Interviewer: The target is a DUF5615 domain-containing protein from Ferrimicrobium.

Target sequence: MQFVVDAQLPPALARWITCQGYDALHLIDLGMLGAKDQEIWALGRHEGSIIVSKDSDFAALSLSDNQGPPVLWLRLANCRTPELIRILTPLWPLAIDRLTDGEKLVELRG

Starting antibody Fv: VH: EVQLQQSGPELVKPGASVKISCKASGYEDDFYSFNWVKQSHGKNLEWIGLIRPLNDFIRYNQKFKGKATLTVDKSSRTAYMELLSLTSEDSAVYYCARGRMLRSYMDVWGAGTTVTVSS VL: DIQMTQTTSSLSASLGDRVTISCRASQDIFNRAHWYQQKPDGTVNLLIFYSSRLESGVPSRFSGSGSGTDYSLTISNLEQEDIATYFCQQHLGQISTFGGGTKLEIK

Folding the sequences together gives this model.
């Protein structure tokens, strides 16, 4: 199970996901900060990666393309990285369970 | 089957430069990285850096910045490494190795290119 | 940079033996330890990835274990073809580093 973290989220989130035992890269690590959503979608589909985003456009893509990559949609208010991680920590095991069960869109709310 | 074919041995003089190549075959997409690894005296492996054909993204080990220059020709699926201002310390075997963009290991290795720097 | 240390540089064993090669990371690498075999002719193959996962086509006598900072490669039932140098590697974050290697010889 591997993750691609969208540009609107902090690079430190990818580092935190790595600490949870999963491969994770931020778009800055890939040289893709300027990438269009369809380019990110193609990467996720081809590599079998989960797209982590605050962007509702990926959620919409997931609903319209059932052959696309899974999406972990963080519906959280803008906050600094430590607050983001503190909110995610208790939710992470449940998100992993749902993704492992094959859910294509997993929505997390703060 | 994915294979990496590296260019042949190089004998070069101090102060010169050399450019060695690594051609990938069996690849169907661009979602991988070419990694370069130096092996000195048949022992120590040092990672030099990687280049991704998808977008020409390059990452160097800081130790090799200014020594190595990585490029790739996406159409021929060939990665290149140029070594500059050669000294005897640059005499080594240089490997290229493939990794998927989101994976932290190298699953396919080339046979290595021996570079010998002698006066 | 994360240092990978293989304190045993050379190891001698008999055919059929069980051999364990150790690698220590300078910090937690979250099971991102990978093992490579380099044959005497220079051929390098991936054996184990993510600490314990066996690469396709690698004989089941190879196994990996460990977590945190301490990792090991085990070869059960040593065979002549296992004469090689074994390297551990990590690529946590952005920089890959290798251990110094352990050369395995058969008596």
């Amino acid at each position: 199970m591997q993750f691609v973290v969208d540009a609107q989220l902090p690079p430190a989130l990818a580092r935190w996901i790595t600490c949870q035992g999963y491969d994770a890269l931020h778009l800055i690590d890939l040289g893709m900060l300027g990438a269009k959503d369809q380019e990110i979608w193609a990467l996720g589909r081809h590599e079998g990666s989960i797209i982590v985003s605050k962007d509702s456009d990926f959620a919409a893509l997931s609903l319209s393309d059932n052959q696309g990559p899974p999406v972990l949609w963080l519906r959280l208010a803008n906050c600094r990285t430590p607050e983001l991680i503190r909110i995610l920590t208790p939710l992470w095991p449940l998100a992993i369970d749902r993704l492992t069960d094959g859910e294509k869109l997993v929505e997390l709310r703060g | 089957e994915v294979q990496l074919q590296q260019s042949g041995p190089e004998l070069v003089k101090p102060g010169a430069s050399v450019k060695i190549s690594c051609k990938a075959s069996g690849y169907e997409d661009d979602f991988y990285s070419f990694n370069w690894v130096k092996q000195s005296h048949g022992k120590n492996l040092e990672w030099i850096g990687l280049i991704r054909p998808l977008n020409d993204f390059i990452r160097y080990n800081q130790k090799f910045k200014g020594k190595a220059t990585l490029t790739v020709d996406k159409s021929s699926r060939t990665a290149y490494m140029e070594l500059l201002s050669l000294t005897s310390e640059d005499s080594a075997v240089y490997y290229c190795a493939r990794g998927r963009m989101l994976r932290s290991y190298m699953d396919v290795w080339g046979a290595g290119t021996t570079v010998t720097v002698s006066s | 940079d994360i240092q990978m240390t293989q304190t045993t540089s050379s190891l001698s064993a008999s055919l059929g033996d069980r051999v364990t090669i150790s690698c220590r990371a300078s910090q937690d690498i979250f099971n991102r330890a990978h093992w490579y075999q380099q044959k005497p002719d220079g051929t390098v193959n991936l054996l184990i990835f993510y600490s314990s996962r066996l690469e396709s086509g690698v004989p089941s006598r190879f196994s990996g274990s460990g977590s945190g900072t301490d990792y090991s490669l085990t070869i059960s039932n040593l065979e002549q073809e296992d004469i090689a140098t074994y390297f551990c590697q990590q690529h946590l974050g952005q920089i890959s580093t290798f251990g110094g290697g352990t050369k395995l010889e058969i008596k």

Designer: Every structure and binding outcome here is a computer prediction, not an experimental measurement.

Interviewer: Tell me plainly whether combining H:Leu54Ile, H:Arg59Asn, H:Leu102Ser and L:Phe30Leu helps or harms binding.

Designer: H: and L: mark the sequentially numbered heavy and light chains; unprefixed residues are the target's. H:Leu54 touches Met32, H:Arg59 grazes Asp29, and L:Phe30 meets Cys19. H:Leu102, in CDR-H3, lies against Gln2, Val4, Leu25, Leu30 and Glu47. The combination harms predicted binding badly, leaving no reliable pose. Serine may underfill that partly hydrophobic patch, but no substitution is isolated.

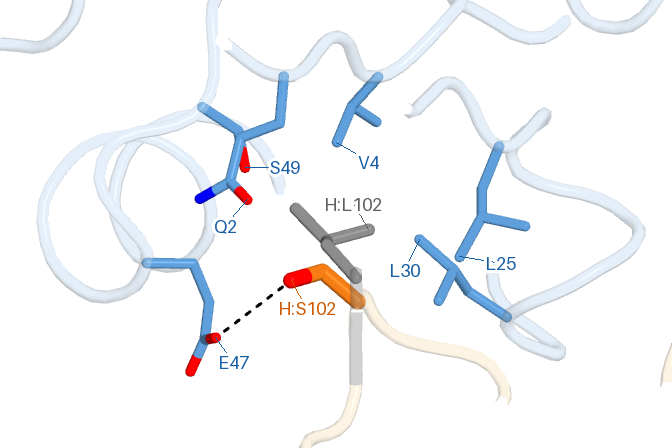
H:Leu102Ser near target Val4, Leu25 and Leu30, with the old side chain gray, the new orange and target residues blue. Dashes in these pictures mark polar contacts in a single prediction; some don't hold up in repeat predictions, and the text doesn't count them.

Interviewer: Is L:Phe30Leu alone harmful or helpful?

Designer: This CDR-L1 ring rests on helical Cys19. The change is predicted to be very harmful, and docking becomes uncertain. Branched leucine may fit poorly there, which could account for the previous result.

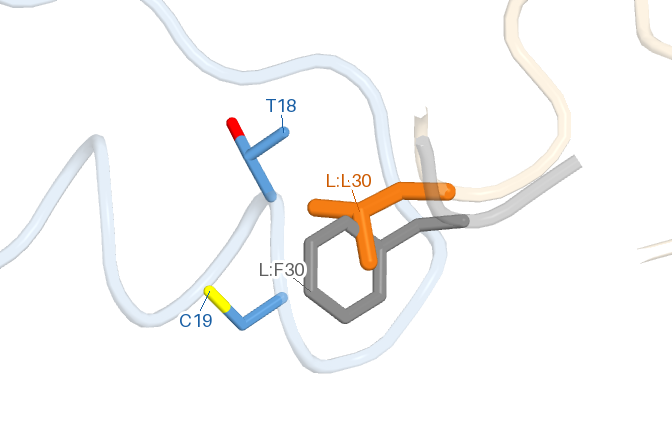
L:Phe30Leu near target Thr18 and Cys19.

Interviewer: Is H:Arg52Lys with H:Phe57Asn and H:Met101Tyr an upgrade?

Designer: All three original residues touch Leu30. H:Arg52 also hydrogen-bonds to Asp29's backbone, and H:Phe57 covers Asp29 and Gly31. No, a large predicted downgrade, without a dependable pose. Packing around Leu30 may be disrupted.

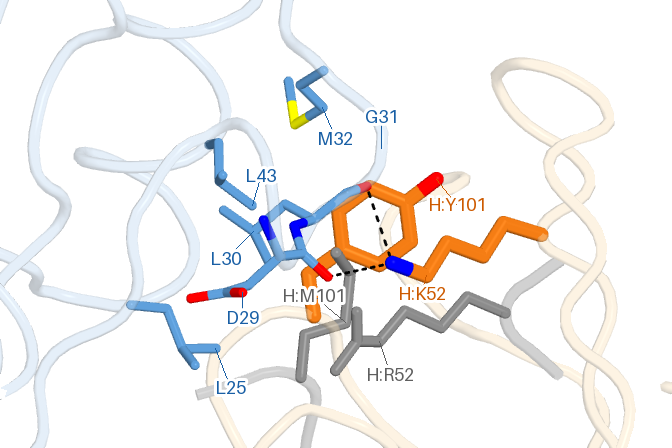
H:Met101Tyr and H:Arg52Lys near target Asp29, Leu30 and Leu43.

Interviewer: True or false: H:Phe57Ala with L:Phe30Tyr binds less tightly than the parent sequence, our best so far.

Designer: The rings contact Asp29 through Gly31 and Cys19, respectively. True, it is predicted to bind less tightly, and its placement is unclear. Either alanine's lost surface or tyrosine's added hydroxyl could be responsible.

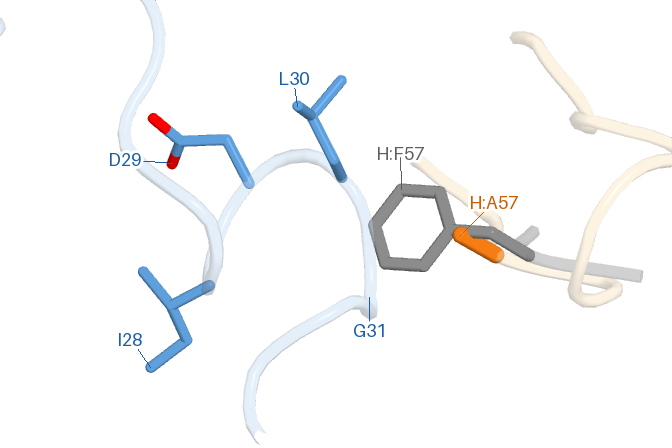
H:Phe57Ala near target Asp29, Leu30 and Gly31.

Interviewer: With H:Phe57His, is binding tightened or loosened?

Designer: This CDR-H2 phenylalanine covers the helix end at Asp29, Leu30 and Gly31. Tightened, by the look of the prediction, so it becomes the parent sequence. Histidine keeps the Leu30 and Gly31 contacts; a smaller, polar ring probably suits the exposed backbone.

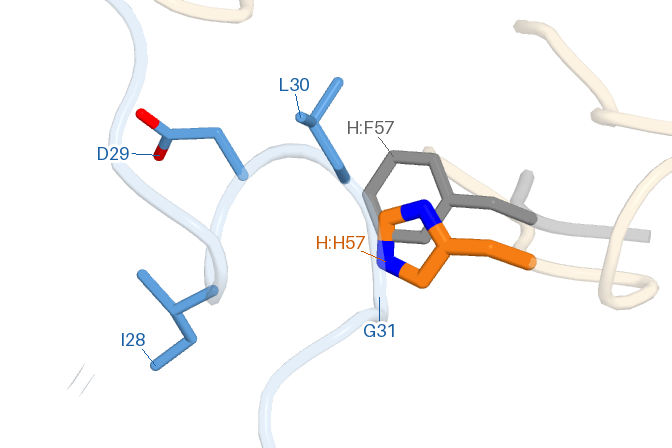
H:Phe57His near target Asp29, Leu30 and Gly31.

Interviewer: Is the H:Met101Leu variant a poorer binder than the parent sequence?

Designer: The CDR-H3 methionine leans on Leu30. Yes, a poorer predicted binder. Leucine keeps Leu30 and adds Leu43, while L:Arg32 gains Gly21, so the contacts don't explain it. Methionine's flexibility may matter.

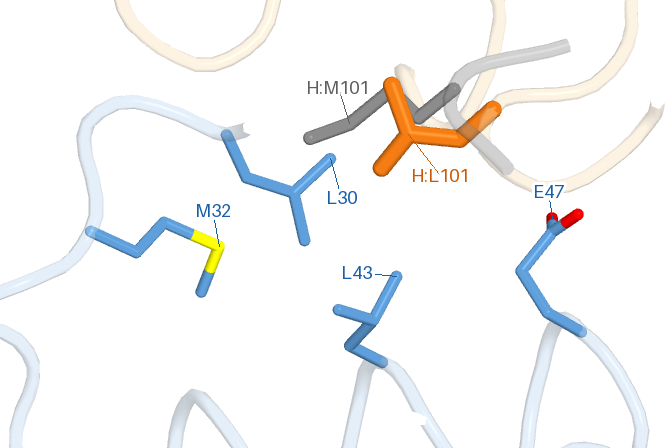
H:Met101Leu near target Leu30 and Leu43.

Interviewer: Does H:Phe31Tyr with L:His91Tyr help or harm?

Designer: H:Phe31, in CDR-H1, lies along a helix at Ala42, Leu43 and His46; L:His91 has no stable target contact. It helps predicted binding, and both carry forward. H:Tyr31 touches Leu43, His46 and Glu47, where a hydroxyl may suit the polar neighbours. L:Tyr91 stays off the target but could contribute indirectly.

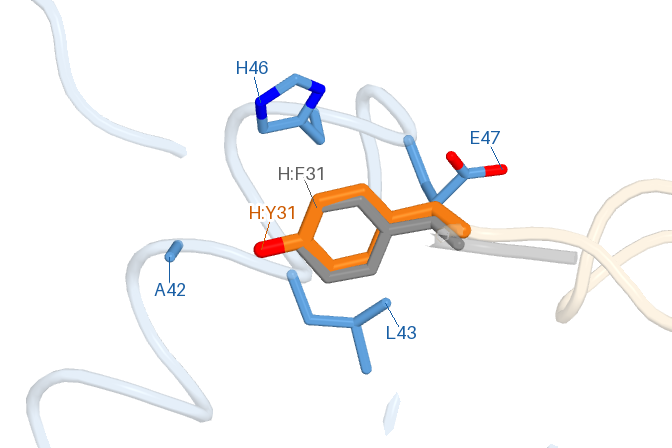
H:Phe31Tyr near target Leu43, His46 and Glu47.

Interviewer: Are H:Asn55Ser, H:Arg59Lys and L:Arg32Leu together harmful or helpful?

Designer: H:Asn55 hydrogen-bonds to the Leu30 and Gly31 backbone, and H:Arg59 brushes Asp29. L:Arg32 bonds to the Gly21 and Tyr22 backbone and forms a salt bridge with Asp23. Very harmful, apparently: the model finds no convincing pose. Leucine's side chain cannot hydrogen-bond and serine may fall short, though their effects are inseparable.

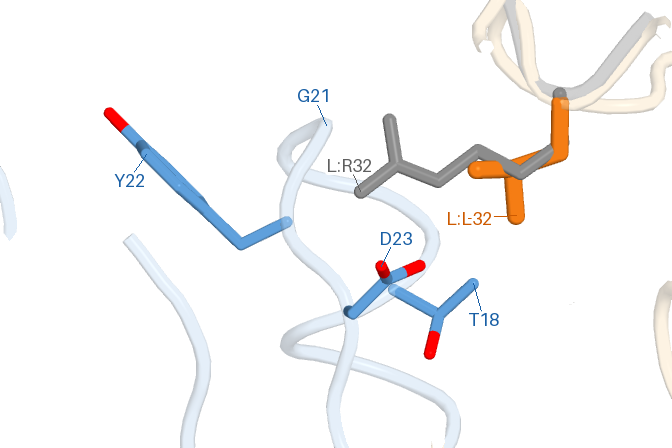
L:Arg32Leu, laid onto the parent sequence's pose, near target Gly21, Tyr22 and Asp23.

Interviewer: Is combining H:Ser33Ala, L:Arg32His, L:Leu92Phe and L:Gln94Leu an upgrade?

Designer: H:Ser33 has no lasting target contact, and L:Arg32 holds Gly21 through Asp23. In CDR-L3, L:Leu92 touches Thr18 and L:Gln94 skims Asp29. Yes, a predicted upgrade, and all four stay.

L:His32 loses the salt bridge but keeps the Tyr22 backbone bond and touches Thr18 and Gly21. L:Phe92 spans Thr18 and Cys19, L:Leu94 meets Asp29, and H:Arg59 bonds to Asp29's backbone. H:Ala33 remains uninvolved. Broader packing may explain the shared gain.

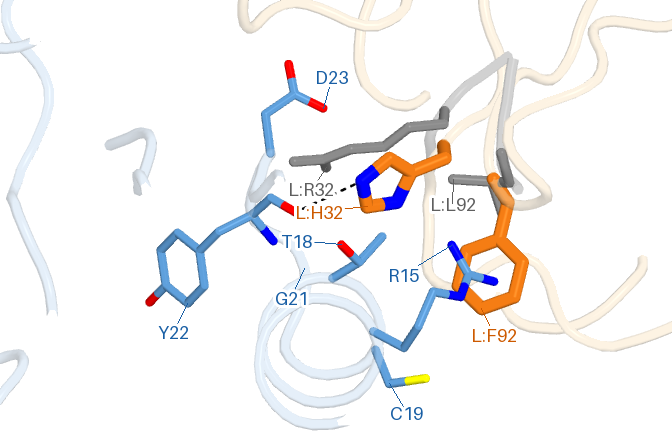
L:Arg32His and L:Leu92Phe near target Thr18, Cys19, Tyr22 and Asp23.

Interviewer: True or false: L:Phe30Lys binds less tightly than the parent sequence.

Designer: The phenylalanine still sits against Cys19. False; predicted binding is roughly equal, so the parent sequence stands. Lysine also contacts Cys19, and L:Leu94 picks up Arg15. Lysine's unbranched stem may replace the ring, perhaps helped by L:Phe92 now covering Cys19.

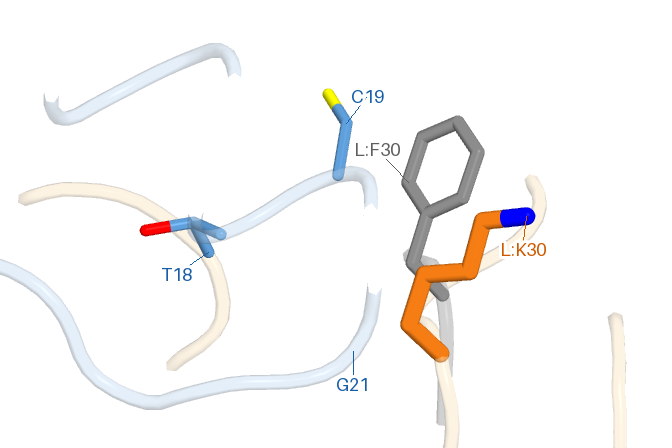
L:Phe30Lys near target Thr18 and Cys19.

Interviewer: With H:Tyr31Ala, H:Asn55Ile and L:Phe30Trp, is binding tightened or loosened?

Designer: H:Tyr31 contacts Leu43, His46 and Glu47, H:Asn55 bonds to the Leu30 and Gly31 backbone, and L:Phe30 touches Cys19. Greatly loosened, the prediction suggests, with no settled arrangement. Lost packing, lost hydrogen bonds or tryptophan's bulk could each contribute.

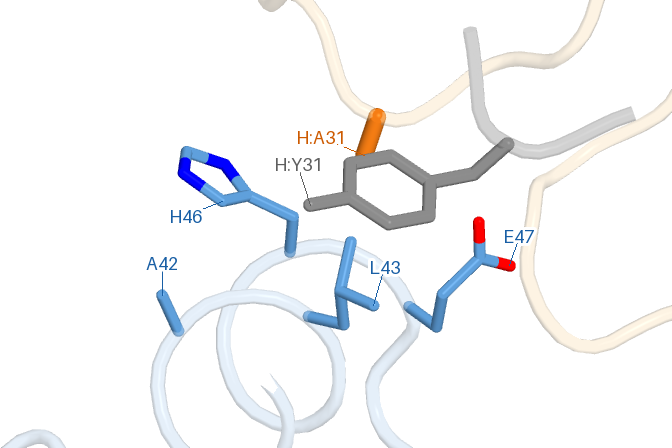
H:Tyr31Ala near target Leu43, His46 and Glu47.

Interviewer: Is the H:Tyr31Trp variant a poorer binder than the parent sequence?

Designer: The tyrosine lies across Leu43, His46 and Glu47. Yes, a poorer binder in the model. Tryptophan keeps those contacts and adds Ala42, and H:Asp29 no longer sits near like-charged Glu47. Neither explains the loss; the larger ring may fit awkwardly.

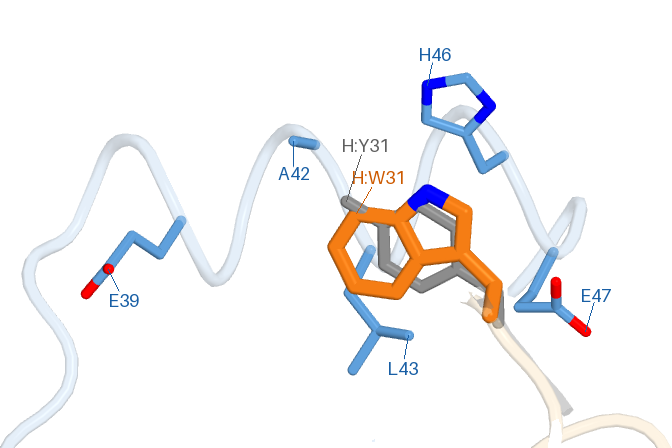
H:Tyr31Trp near target Ala42, Leu43, His46 and Glu47.

Interviewer: Tell me plainly whether H:Arg52Ile helps or harms.

Designer: This CDR-H2 arginine bonds to Asp29's backbone and touches Leu30. Neither, really, as predicted, so arginine stays. Isoleucine keeps Leu30 while H:His57 takes over the backbone bond, possibly compensating. H:Met101 loses Leu30, and H:Leu102 loses Leu25.

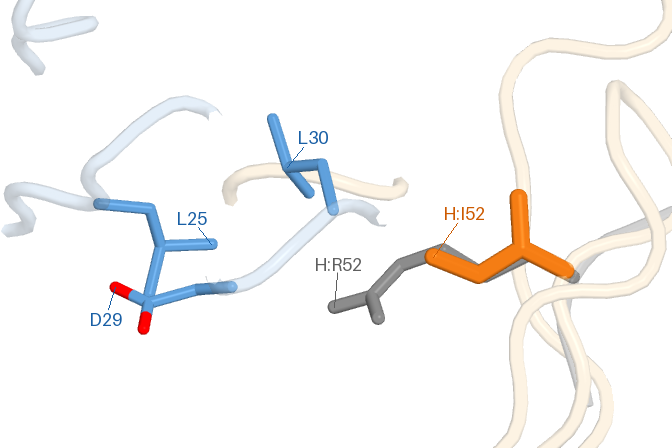
H:Arg52Ile near target Asp29 and Leu30.

Interviewer: Are H:Tyr31Ser, H:Asn55Ser and H:Leu102Ala together harmful or helpful?

Designer: The originals engage the Leu43 helix, the Leu30 and Gly31 backbone, and the patch around Val4, respectively. Severely harmful, according to the prediction, which yields no trustworthy pose. Shrinking all three probably removes too much contact.

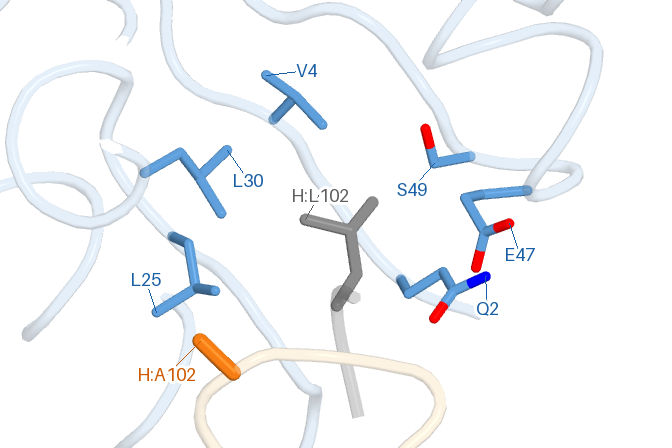
H:Leu102Ala, laid onto the parent sequence's pose, near target Val4, Leu25 and Leu30.

Interviewer: Is H:Tyr32Val with L:Phe30Lys and L:Gly93Ser an upgrade?

Designer: Only L:Phe30 consistently touches the target, at Cys19. Yes, a computed upgrade, and the new parent sequence. Lysine retains Cys19, the other two make no steady contact, and H:Leu102 loses Leu25. Since lysine alone was about neutral, the others may help by shaping their loops, but the contacts don't show how.

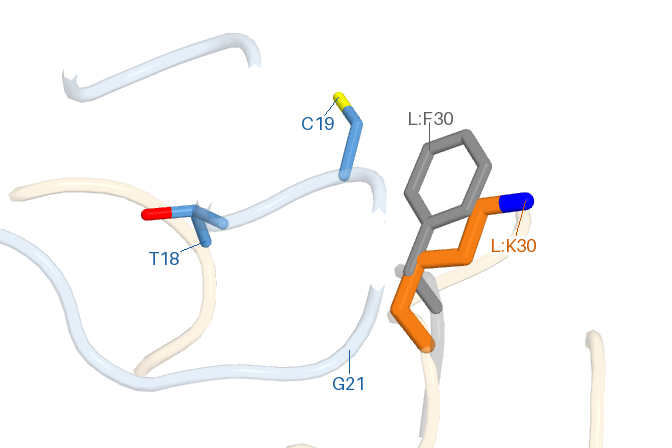
L:Phe30Lys near target Thr18 and Cys19.

Interviewer: True or false: L:Ile95Pro binds less tightly than the parent sequence.

Designer: This CDR-L3 isoleucine has no persistent target contact. True, predicted binding is weaker. Proline makes none either, but H:Arg59 loses its bond to Asp29's backbone. Proline may reshape the loop and disturb the neighbouring heavy chain.

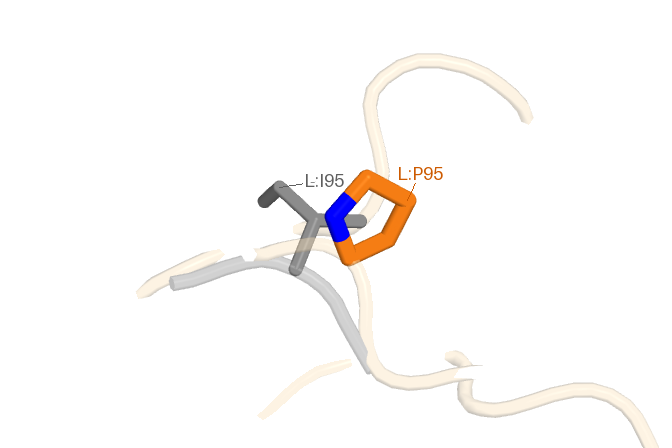
L:Ile95Pro, with no target residue close enough to draw.

Interviewer: With L:Glu55His, is binding tightened or loosened?

Designer: This CDR-L2 glutamate sits away from the target. Seemingly neither, in the model, so the parent sequence stands. Histidine is also out of reach, which probably makes the charge change unimportant.

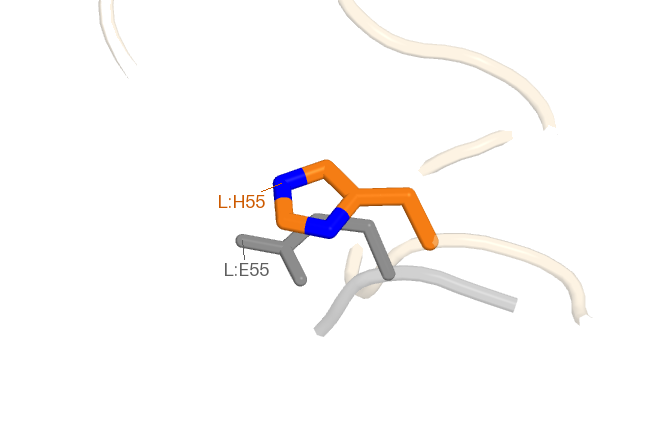
L:Glu55His, with no target residue close enough to draw.

Interviewer: Which design comes out best?

Designer: The variant that adds H:Tyr32Val, L:Phe30Lys and L:Gly93Ser. It inherits H:Phe31Tyr, H:Ser33Ala, H:Phe57His, L:Arg32His, L:His91Tyr, L:Leu92Phe and L:Gln94Leu. Its predicted binding is far better than the start's, with a confidently modelled interface.

Final sequence: VH: EVQLQQSGPELVKPGASVKISCKASGYEDDYVAFNWVKQSHGKNLEWIGLIRPLNDHIRYNQKFKGKATLTVDKSSRTAYMELLSLTSEDSAVYYCARGRMLRSYMDVWGAGTTVTVSS VL: DIQMTQTTSSLSASLGDRVTISCRASQDIKNHAHWYQQKPDGTVNLLIFYSSRLESGVPSRFSGSGSGTDYSLTISNLEQEDIATYFCQQYFSLISTFGGGTKLEIK

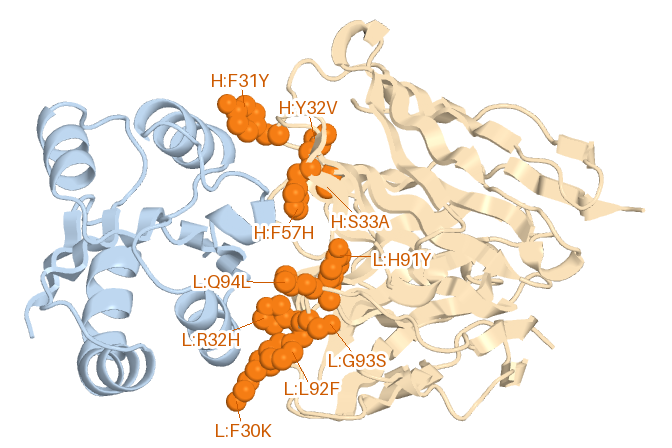
The final complex, with the target pale blue, the binder pale orange and side chains that differ from the start as orange spheres.

Interviewer: What does this target want from a binder?

Designer: The predictions favor a hydrophobic centre with a polar rim. Flexible H:Met101 and hydrophobic H:Leu102 cover Leu30 and Leu43, the leucine also reaching Val4. H:Arg52, H:Asn55 and H:Arg59 hydrogen-bond to the backbone from Asp29 to Gly31, beside the small polar ring of H:His57, though position H:52 tolerates isoleucine. H:Tyr31 supplies a medium-sized aromatic against the Leu43 helix, H:Arg100 pairs with Glu47, and H:Arg103 bonds to Gln2.

On the light chain, they favor hydrogen-bond donors, L:His32 and L:Tyr50, at Asp23, with L:Phe92 over Thr18 and Cys19, and phenylalanine or lysine at L:30.

They disfavor leucine at L:30 or H:101, tryptophan at H:31 and proline at L:95. Shrinking H:Leu102 or replacing H:Asn55 also looks risky, though those changes appear only in combinations.